Side-chain swaps in an antibody Fv against translation initiation factor IF-1

The target is translation initiation factor IF-1 from an Acidobacteriota bacterium.

Target sequence: MTAGRGATGKLVEAVVEEELPNALFRLTLADRTQVLAHVGDKRANDFLRLLPGDRVEVRLSPYDDRRGRILRRVRQ

Starting Fv, numbered sequentially along each chain: VH: QVQLLQSGAELVRPGASVTLSCKASGYTFTSSFIHWVKQTPVRGLDWIGAFHPRTEIFASNQKVKGRAILTADKSSSTAYMELRSLTSEDSAVYYCTRLYSEDRGSVWGTGTTVTVSS VL: DVLMTQTPLSLPVSLGGQASISCRSSQSLLDPFGDQRLEWYLQKPGQSPKLLIYKASNRYSGVPDRFSGSGSGTDFTLKISRVETEDLGVYYCFQLVQPPLTFGGGTKLEIK

Here is the predicted structure of the unmutated complex.
């Protein structure tokens, strides 16, 4: 990992706003910005169904402020 | 209306440092990454890195070997790139840019020429 | 790193003619969102680069329809029909699928 790479694991919580075609999701961050996200490990999440209102842990893109990857649903 | 205004030309000596500025206007500065791009006649366009003013997430090209430090001042809506330990290979035009996003158009700064000369 | 290879390096064309520029990447530019993360830029002499095409085939606002992008995966093409003098300059492809983000080496479009 290079010294100049600061975005290796910026994880944030977000709320699922809606499901989109092709297993994409619109998420809302705590600051109310919206991010388009895909599920990062489809095999591990084959049975995962995300509904509006669900809380998720998201890794944000290190260069695109509108993209992220859902890592898991946050329990409770 | 949306603009990225860059600082003026720099003439510097090898081994010194320089800080380039990029002032944003016409949009919410904290909502987008600012990217930096180097241009030389030989190599064309080279991406240096990106910095997000709100989240402070950054990425940079290994080719600059940690010599480029990207920062921003939210109160003045200004992004900065400091280049350290300059050599003649750093002589170039440097652009700041807000890249295209689905809800935000592409904007490029006017460019800053840096000349490293002994 | 994703290597971007443009051909040709120099492309002479007659006014009113057609130009075709190739860009090849060392790995697929298809992202997890289903988008081909390839952009085309034009830099006219003395100006900053300007976006022409995003997501491989979509024309940016204000770009004439004589510009068209196509391709997927690792092989992309920019075509310019009825070339005009304002089209002269250097064209770059650019990938946004992973850092470091990388440009092609450029193609200079010039009049024969």
């Amino acid at each position: 990992m290079t010294a100049g790479r600061g975005a290796t694991g910026k994880l944030v919580e977000a709320v699922v706003e809606e499901e989109l075609p092709n297993a994409l999701f619109r998420l809302t961050l705590a600051d109310r910005t919206q991010v388009l996200a895909h599920v990062g490990d489809k095999r591990a999440n084959d049975f995962l169904r995300l509904l509006p209102g669900d809380r998720v842990e998201v890794r944000l893109s290190p260069y695109d402020d509108r993209r992220g990857r859902i890592l898991r649903r946050v329990r409770q | 209306q949306v603009q990225l205004l860059q600082s003026g030309a720099e003439l510097v000596r090898p081994g010194a440092s320089v800080t380039l500025s990029c002032k944003a206007s016409g949009y919410t500065f904290t909502s987008s990454f600012i990217h930096w791009v180097k241009q030389t006649p030989v190599r064309g366009l080279d991406w240096i890195g990106a910095f997000h003013p709100r989240t402070e997430i950054f990425a940079s090209n290994q080719k600059v070997k940690g010599r480029a430090i990207l920062t921003a001042d939210k109160s003045s809506s200004t992004a900065y790139m400091e280049l350290r330990s300059l050599t003649s290979e750093d002589s170039a035009v440097y652009y700041c840019t807000r890249l295209y996003s689905e809800d935000r158009g592409s904007v490029w700064g006017t460019g800053t020429t840096v000349t490293v000369s002994s | 790193d994703v290597l971007m290879t443009q051909t040709p390096l120099s492309l002479p064309v007659s006014l009113g003619g057609q130009a075709s520029i190739s860009c090849r990447s060392s790995q697929s530019l298809l992202d997890p969102f289903g988008d081909q993360r390839l952009e085309w830029y034009l830099q006219k002499p003395g100006q900053s680069p300007k976006l022409l095409i995003y997501k491989a085939s979509n024309r940016y606002s204000g770009v004439p329809d004589r510009f068209s992008g196509s391709g997927s995966g690792t092989d992309f093409t920019l075509k310019i029909s009825r070339v005009e003098t304002e089209d002269l300059g250097v064209y770059y492809c650019f990938q946004l699928v992973q850092p470091p983000l990388t440009f092609g080496g450029g193609t200079k479009l010039e009049i024969k």

All structures here are computed, so every effect on binding is a prediction rather than a measurement.

The first trial makes heavy-chain H35W + light-chain P99I in the starting design, the initial reference. Both original residues rest against target Tyr63, and His35 also hydrogen-bonds to its backbone. Predicted engagement is reduced, and the swaps are dropped. Both replacements still meet Tyr63, but the hydrogen bond disappears, and light-chain Ile99 gains target Pro62 as heavy-chain Ile57 loses it. The missing bond may explain the decline.

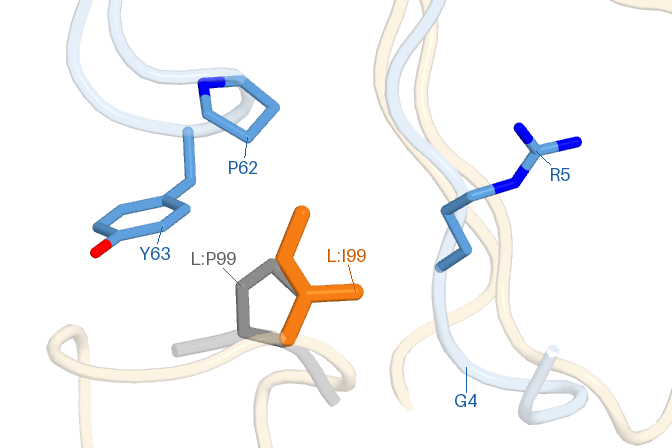
Light-chain P99I beside target Pro62 and Tyr63, with the old side chain gray, the new one orange and target residues blue. Here and below, any dashes link polar atoms that lie close in one sampled model; the text goes by what most predictions agree on, which may be fewer bonds.

Heavy-chain H52W + E102D replaces a histidine lying against target Asp65 and a glutamate salt-bridged to target Arg67. The variant is predicted to bind more tightly and becomes the reference. Trp52 keeps the Asp65 contact and reaches target Leu60, while the shorter Asp102 only grazes Arg67. Added nonpolar contact may help in this setting, although neither swap is isolated.

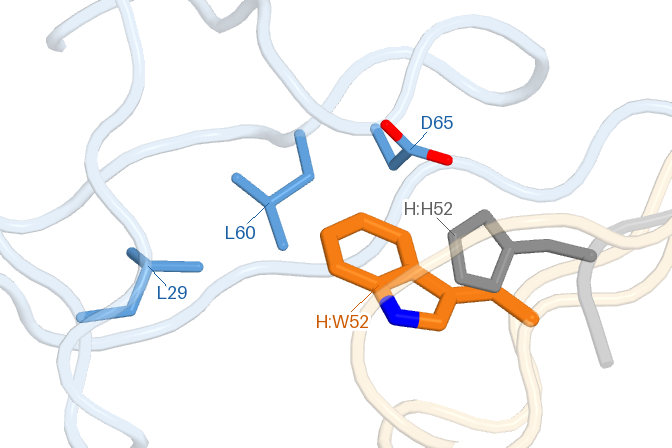
Heavy-chain H52W with target Leu29, Leu60 and Asp65.

The next trial combines heavy-chain S32Y + F33V + R54W with light-chain V97W. Ser32 skims target Asp65 and Arg66, Phe33 covers target Pro62 through Asp65, Arg54 pairs with target Asp31, and Val97 makes a backbone hydrogen bond to target Tyr63. The Fv is predicted to bind far less avidly, so the reference stands. No reliable pose emerges, and the loss of the aromatic ring or the salt bridge is only a possible cause.

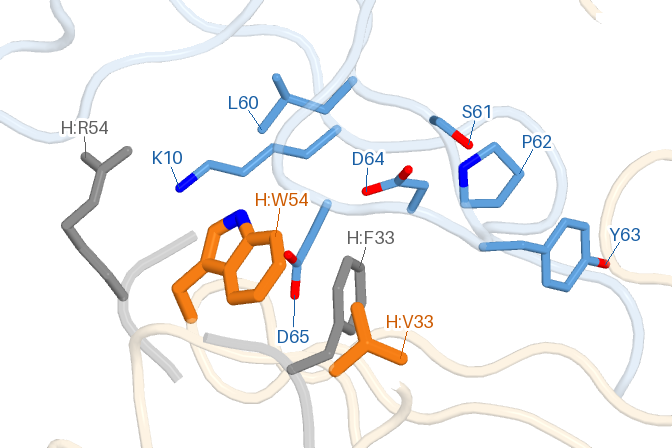
Heavy-chain F33V + R54W with target Lys10 and Leu60 through Asp65.

Heavy-chain S31E + I57L comes with light-chain D35P + L96F. Ser31 makes a backbone hydrogen bond to target Arg66, and Ile57 sits against target Lys10, Leu60 and Pro62. Asp35 pairs with target Arg67, while Leu96 brushes target Tyr63. The variant is expected to fall far short of the reference and is discarded. Its placement is uncertain, leaving no contacts to explain the result.

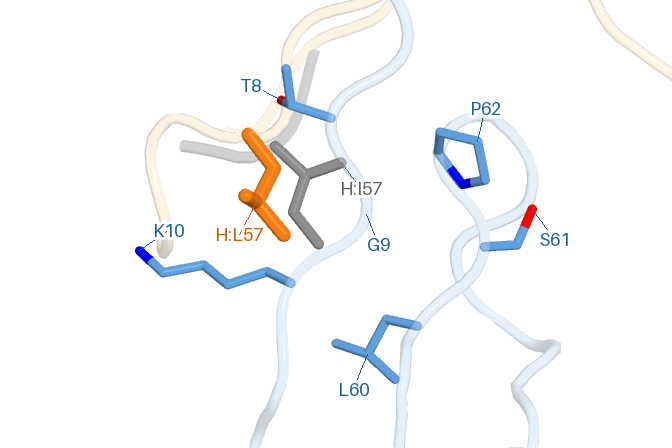
Heavy-chain I57L, overlaid on the reference pose, with target Lys10, Leu60 and Pro62.

Heavy-chain W52H + F58D + R104T is tried with light-chain P32A. Trp52 contacts target Leu60 and Asp65, Phe58 meets target Gly6, Arg104 pairs with Asp65, and Pro32 lies on target His38. Computed affinity falls, and the reference is kept. Ala32 retains His38, but the new heavy-chain residues scarcely reach the target, and heavy-chain Ile57 loses Leu60. Thinner packing overall is a plausible cause.

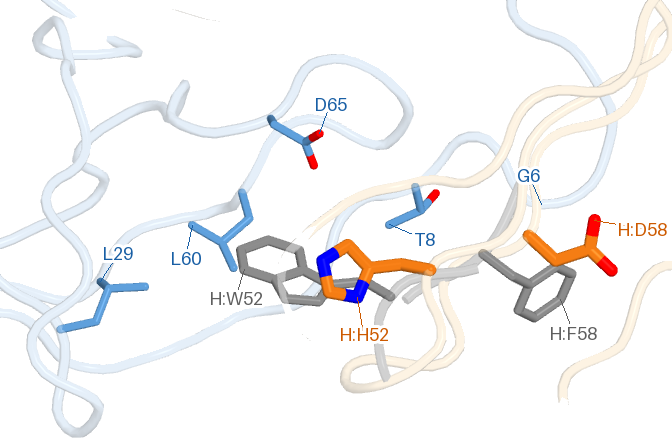
Heavy-chain F58D + W52H with target Gly6, Thr8, Leu60 and Asp65.

Heavy-chain W52I + S101G is paired with light-chain R37V + L96G. Trp52 spans target Leu60 and Asp65, and Arg37 forms a salt bridge with target Asp64. Ser101 and Leu96 lightly touch target Arg66 and Tyr63, respectively. Once the swaps are introduced, the modelled interaction weakens, and none is retained. Ile52 keeps only Asp65, and Val37 meets Tyr63 but cannot form the salt bridge. The pose shifts, drawing heavy-chain Phe33 off Tyr63 and Asp64, and new contacts elsewhere apparently fail to compensate.

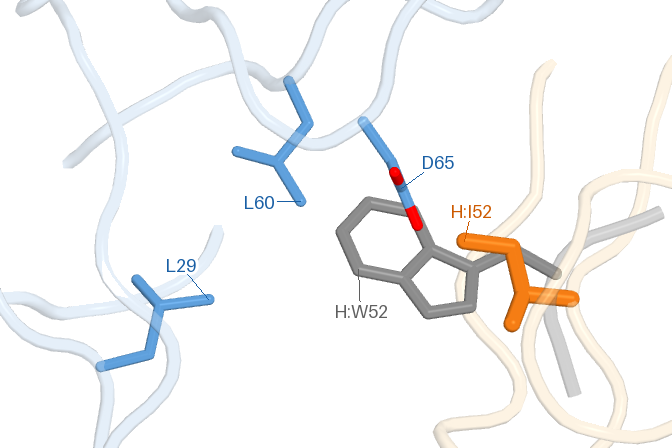
Heavy-chain W52I with target Leu29, Leu60 and Asp65.

Heavy-chain F58K + D103T + R104F accompanies light-chain L96M. Phe58 lies on target Gly6, Asp103 pairs with target Arg66, Arg104 pairs with target Asp65 while close to Arg66, and Leu96 brushes target Tyr63. Predicted engagement improves, making this the reference. Phe104 now lies against Asp65 and Arg66, while the other new residues make only glancing contact. Heavy-chain Ser101 gains Asp65, and heavy-chain Trp52 comes away from target Leu60 and Asp65. Packing without repulsion between arginines may outweigh the lost salt bridges, but no single swap can be credited.

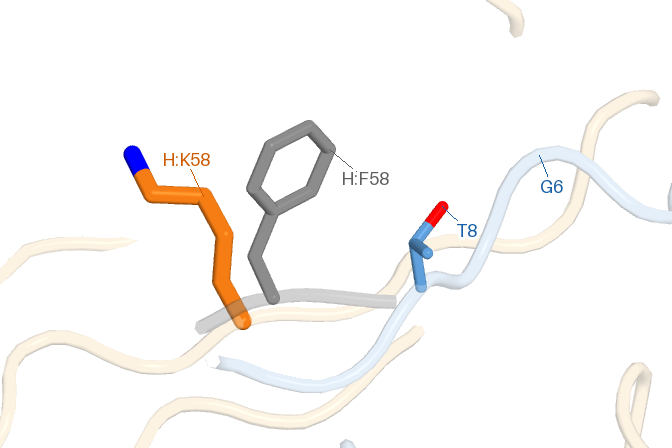
Heavy-chain F58K with target Gly6 and Thr8.

Heavy-chain W52H is then made alone, replacing a tryptophan that now only grazes target Arg66. Binding is predicted to be tighter, and the swap is carried forward. His52 sits lightly by target Asp65 and heavy-chain Thr103 settles against Arg66, although heavy-chain Ser31 loses its hydrogen bond and heavy-chain Ser101 its packing. A large ring that no longer packs may simply hinder its neighbors. The earlier decline involving W52H could therefore reflect its companion swaps or different surroundings.

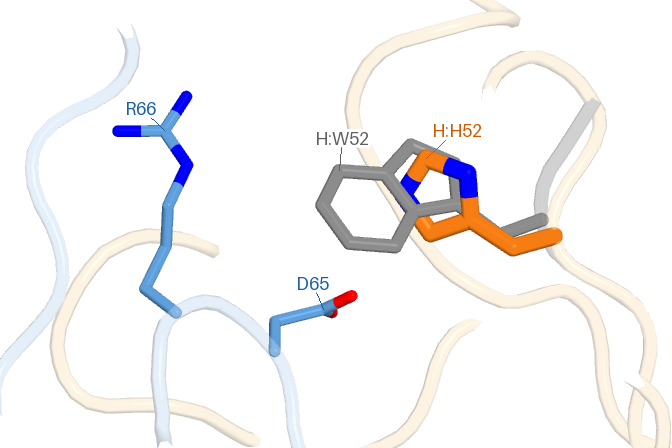
Heavy-chain W52H with target Asp65 and Arg66.

Light-chain F33M + Q98Y changes a phenylalanine nestled among target Leu24, Leu36, Ala37, His38 and Arg67, and a glutamine at the edge of target Tyr63. The Fv is modelled as binding far less avidly, and the reference stays. There is no dependable pose, but flexible methionine may be a poor substitute for a flat ring on this patch.

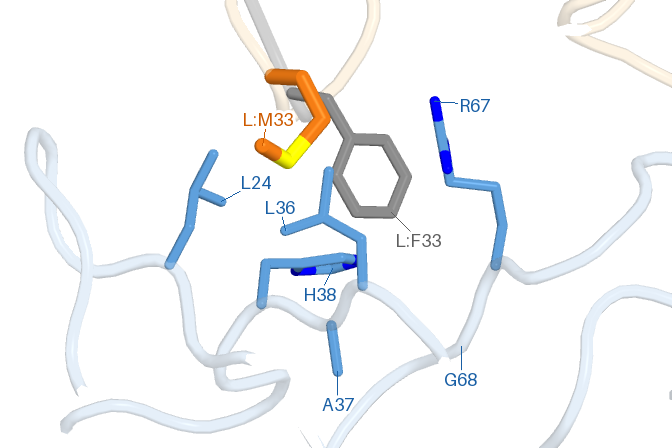
Light-chain F33M, overlaid on the reference pose, with target Leu24, Leu36, His38 and Arg67.

Heavy-chain S31R + A59G alters a serine skimming target Asp65 and Arg66 and an alanine resting on target Pro62. The variant is expected to trail the reference by a wide margin and is set aside. Arg31 puts positive charge near Arg66, while Gly59 lacks the methyl group that met Pro62. An ill-suited long side chain and lost packing may both contribute.

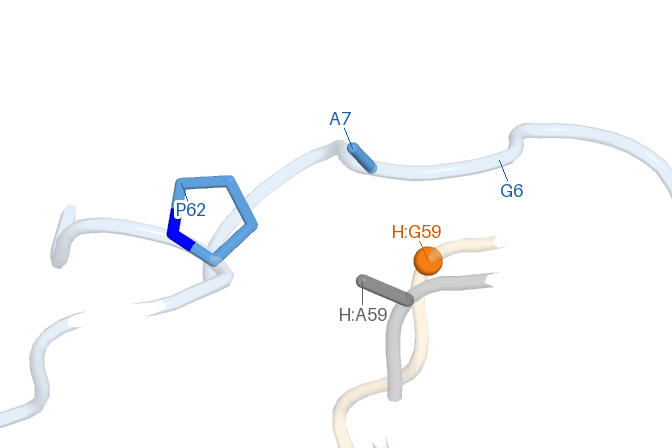
Heavy-chain A59G with target Gly6, Ala7 and Pro62.

Heavy-chain S32E replaces a serine in marginal contact with target Asp65. Predicted affinity falls sharply, so serine stays. The complex cannot be modelled with confidence. Room for a larger side chain may be limited here, and a negative charge near Asp65 could add to the cost.

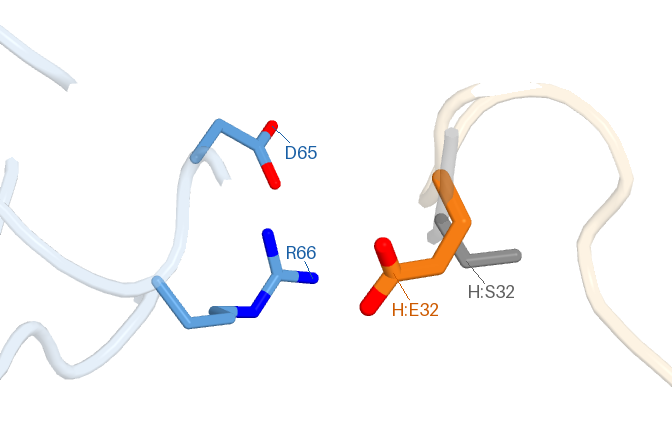
Heavy-chain S32E with target Asp65 and Arg66.

Light-chain F33I changes only the ring lying on target Leu24, Leu36, Ala37, His38 and Arg67. The computed interaction weakens greatly, and the swap is rejected. No trustworthy pose results. Together with the methionine variant, this suggests that the patch needs aromatic shape as well as hydrophobicity.

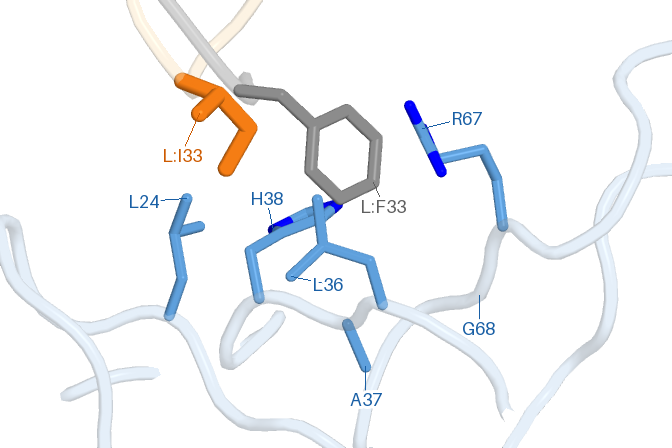
Light-chain F33I, overlaid on the reference pose, with target Leu24, Leu36, His38 and Arg67.

Heavy-chain S31K + light-chain P99Q replaces the serine bordering target Asp65 and Arg66 and the proline against target Tyr63. Predicted engagement is greatly reduced, leaving the reference unchanged. The pose is unresolved, although a long charged residue at heavy-chain position 31 and loss of the rigid proline are both plausible liabilities.

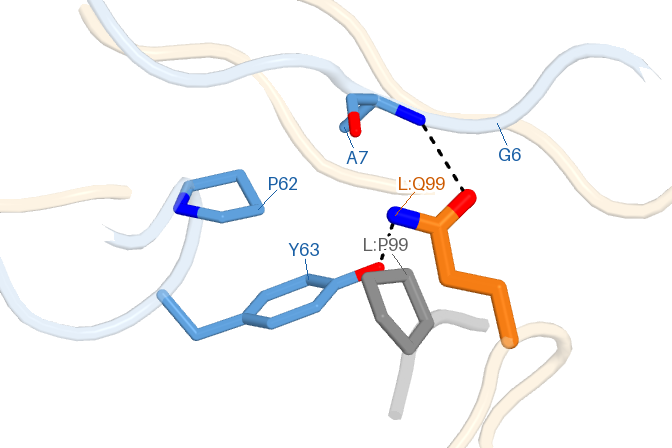
Light-chain P99Q with target Pro62 and Tyr63.

Heavy-chain F104E + light-chain P32G exchanges residues resting on target Asp65 and His38, respectively. Binding is predicted to be looser, and neither swap is kept. Glu104 finds no stable partner, and Gly32 only brushes target Leu24 and His38. Lost packing at both sites probably contributes.

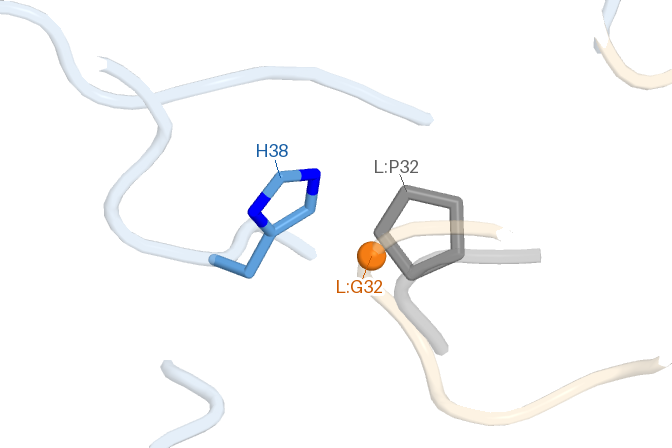
Light-chain P32G with target His38.

Heavy-chain S32H + light-chain P99R alters the serine near target Asp65 and the proline on target Tyr63. The variant is expected to fall far below the reference and is dropped. It has no credible pose, so crowding by the larger side chains remains conjecture.

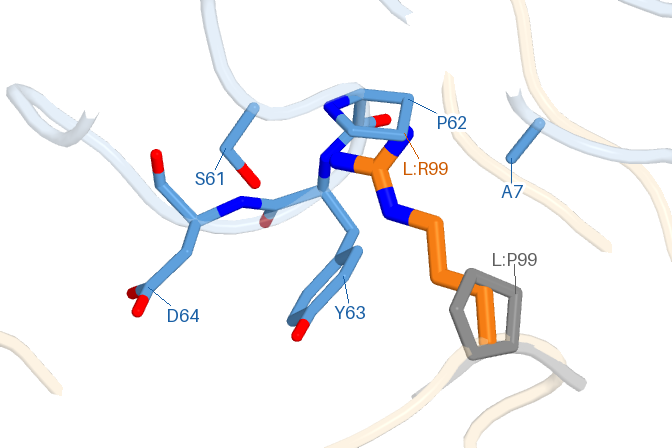
Light-chain P99R, overlaid on the reference pose, with target Pro62, Tyr63 and Asp64.

The best design overall is the reference established by heavy-chain W52H alone, which restores the starting histidine. It carries heavy-chain F58K + E102D + D103T + R104F and light-chain L96M, and is predicted to bind far better than the start, with a confidently modelled interface.

Final sequence: VH: QVQLLQSGAELVRPGASVTLSCKASGYTFTSSFIHWVKQTPVRGLDWIGAFHPRTEIKASNQKVKGRAILTADKSSSTAYMELRSLTSEDSAVYYCTRLYSDTFGSVWGTGTTVTVSS VL: DVLMTQTPLSLPVSLGGQASISCRSSQSLLDPFGDQRLEWYLQKPGQSPKLLIYKASNRYSGVPDRFSGSGSGTDFTLKISRVETEDLGVYYCFQMVQPPLTFGGGTKLEIK

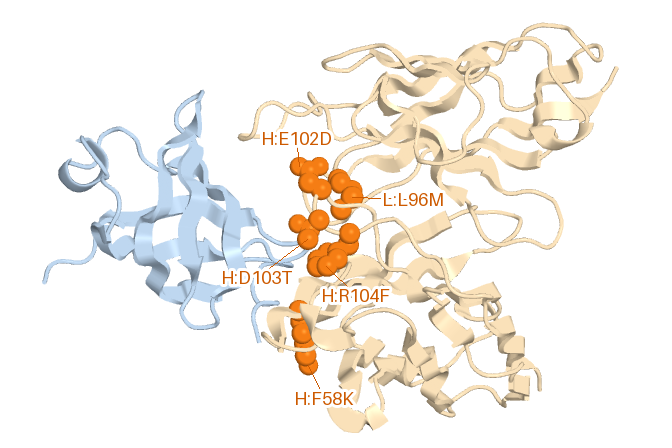
The final complex, with the target pale blue, the binder pale orange and side chains that differ from the start as orange spheres.

The predictions favor an aromatic ring at light-chain 33, against target Leu24 and Leu36 through His38, and retain another at heavy-chain 33, across target Pro62 through Asp65. Target Tyr63 is held through packing and backbone hydrogen bonds by heavy-chain His35 and light-chain Met96, Val97, Pro99 and Leu101. Nonpolar heavy-chain Ile57, Ala59 and Phe104 and light-chain Pro32 extend the packing. Salt bridges join heavy-chain Arg54 to target Asp31, heavy-chain Asp102 to target Arg67, and light-chain Arg37 to target Asp64. Near target Asp65 and Arg66, the favored design has neutral residues at heavy-chain 103 and 104 and histidine rather than tryptophan at heavy-chain 52. The clearest changes to avoid are removing the ring at light-chain 33 and placing glutamate at heavy-chain 32. Combined swaps also argue, less directly, against enlarging heavy-chain Ser31 or Ser32 and against replacing light-chain Pro99.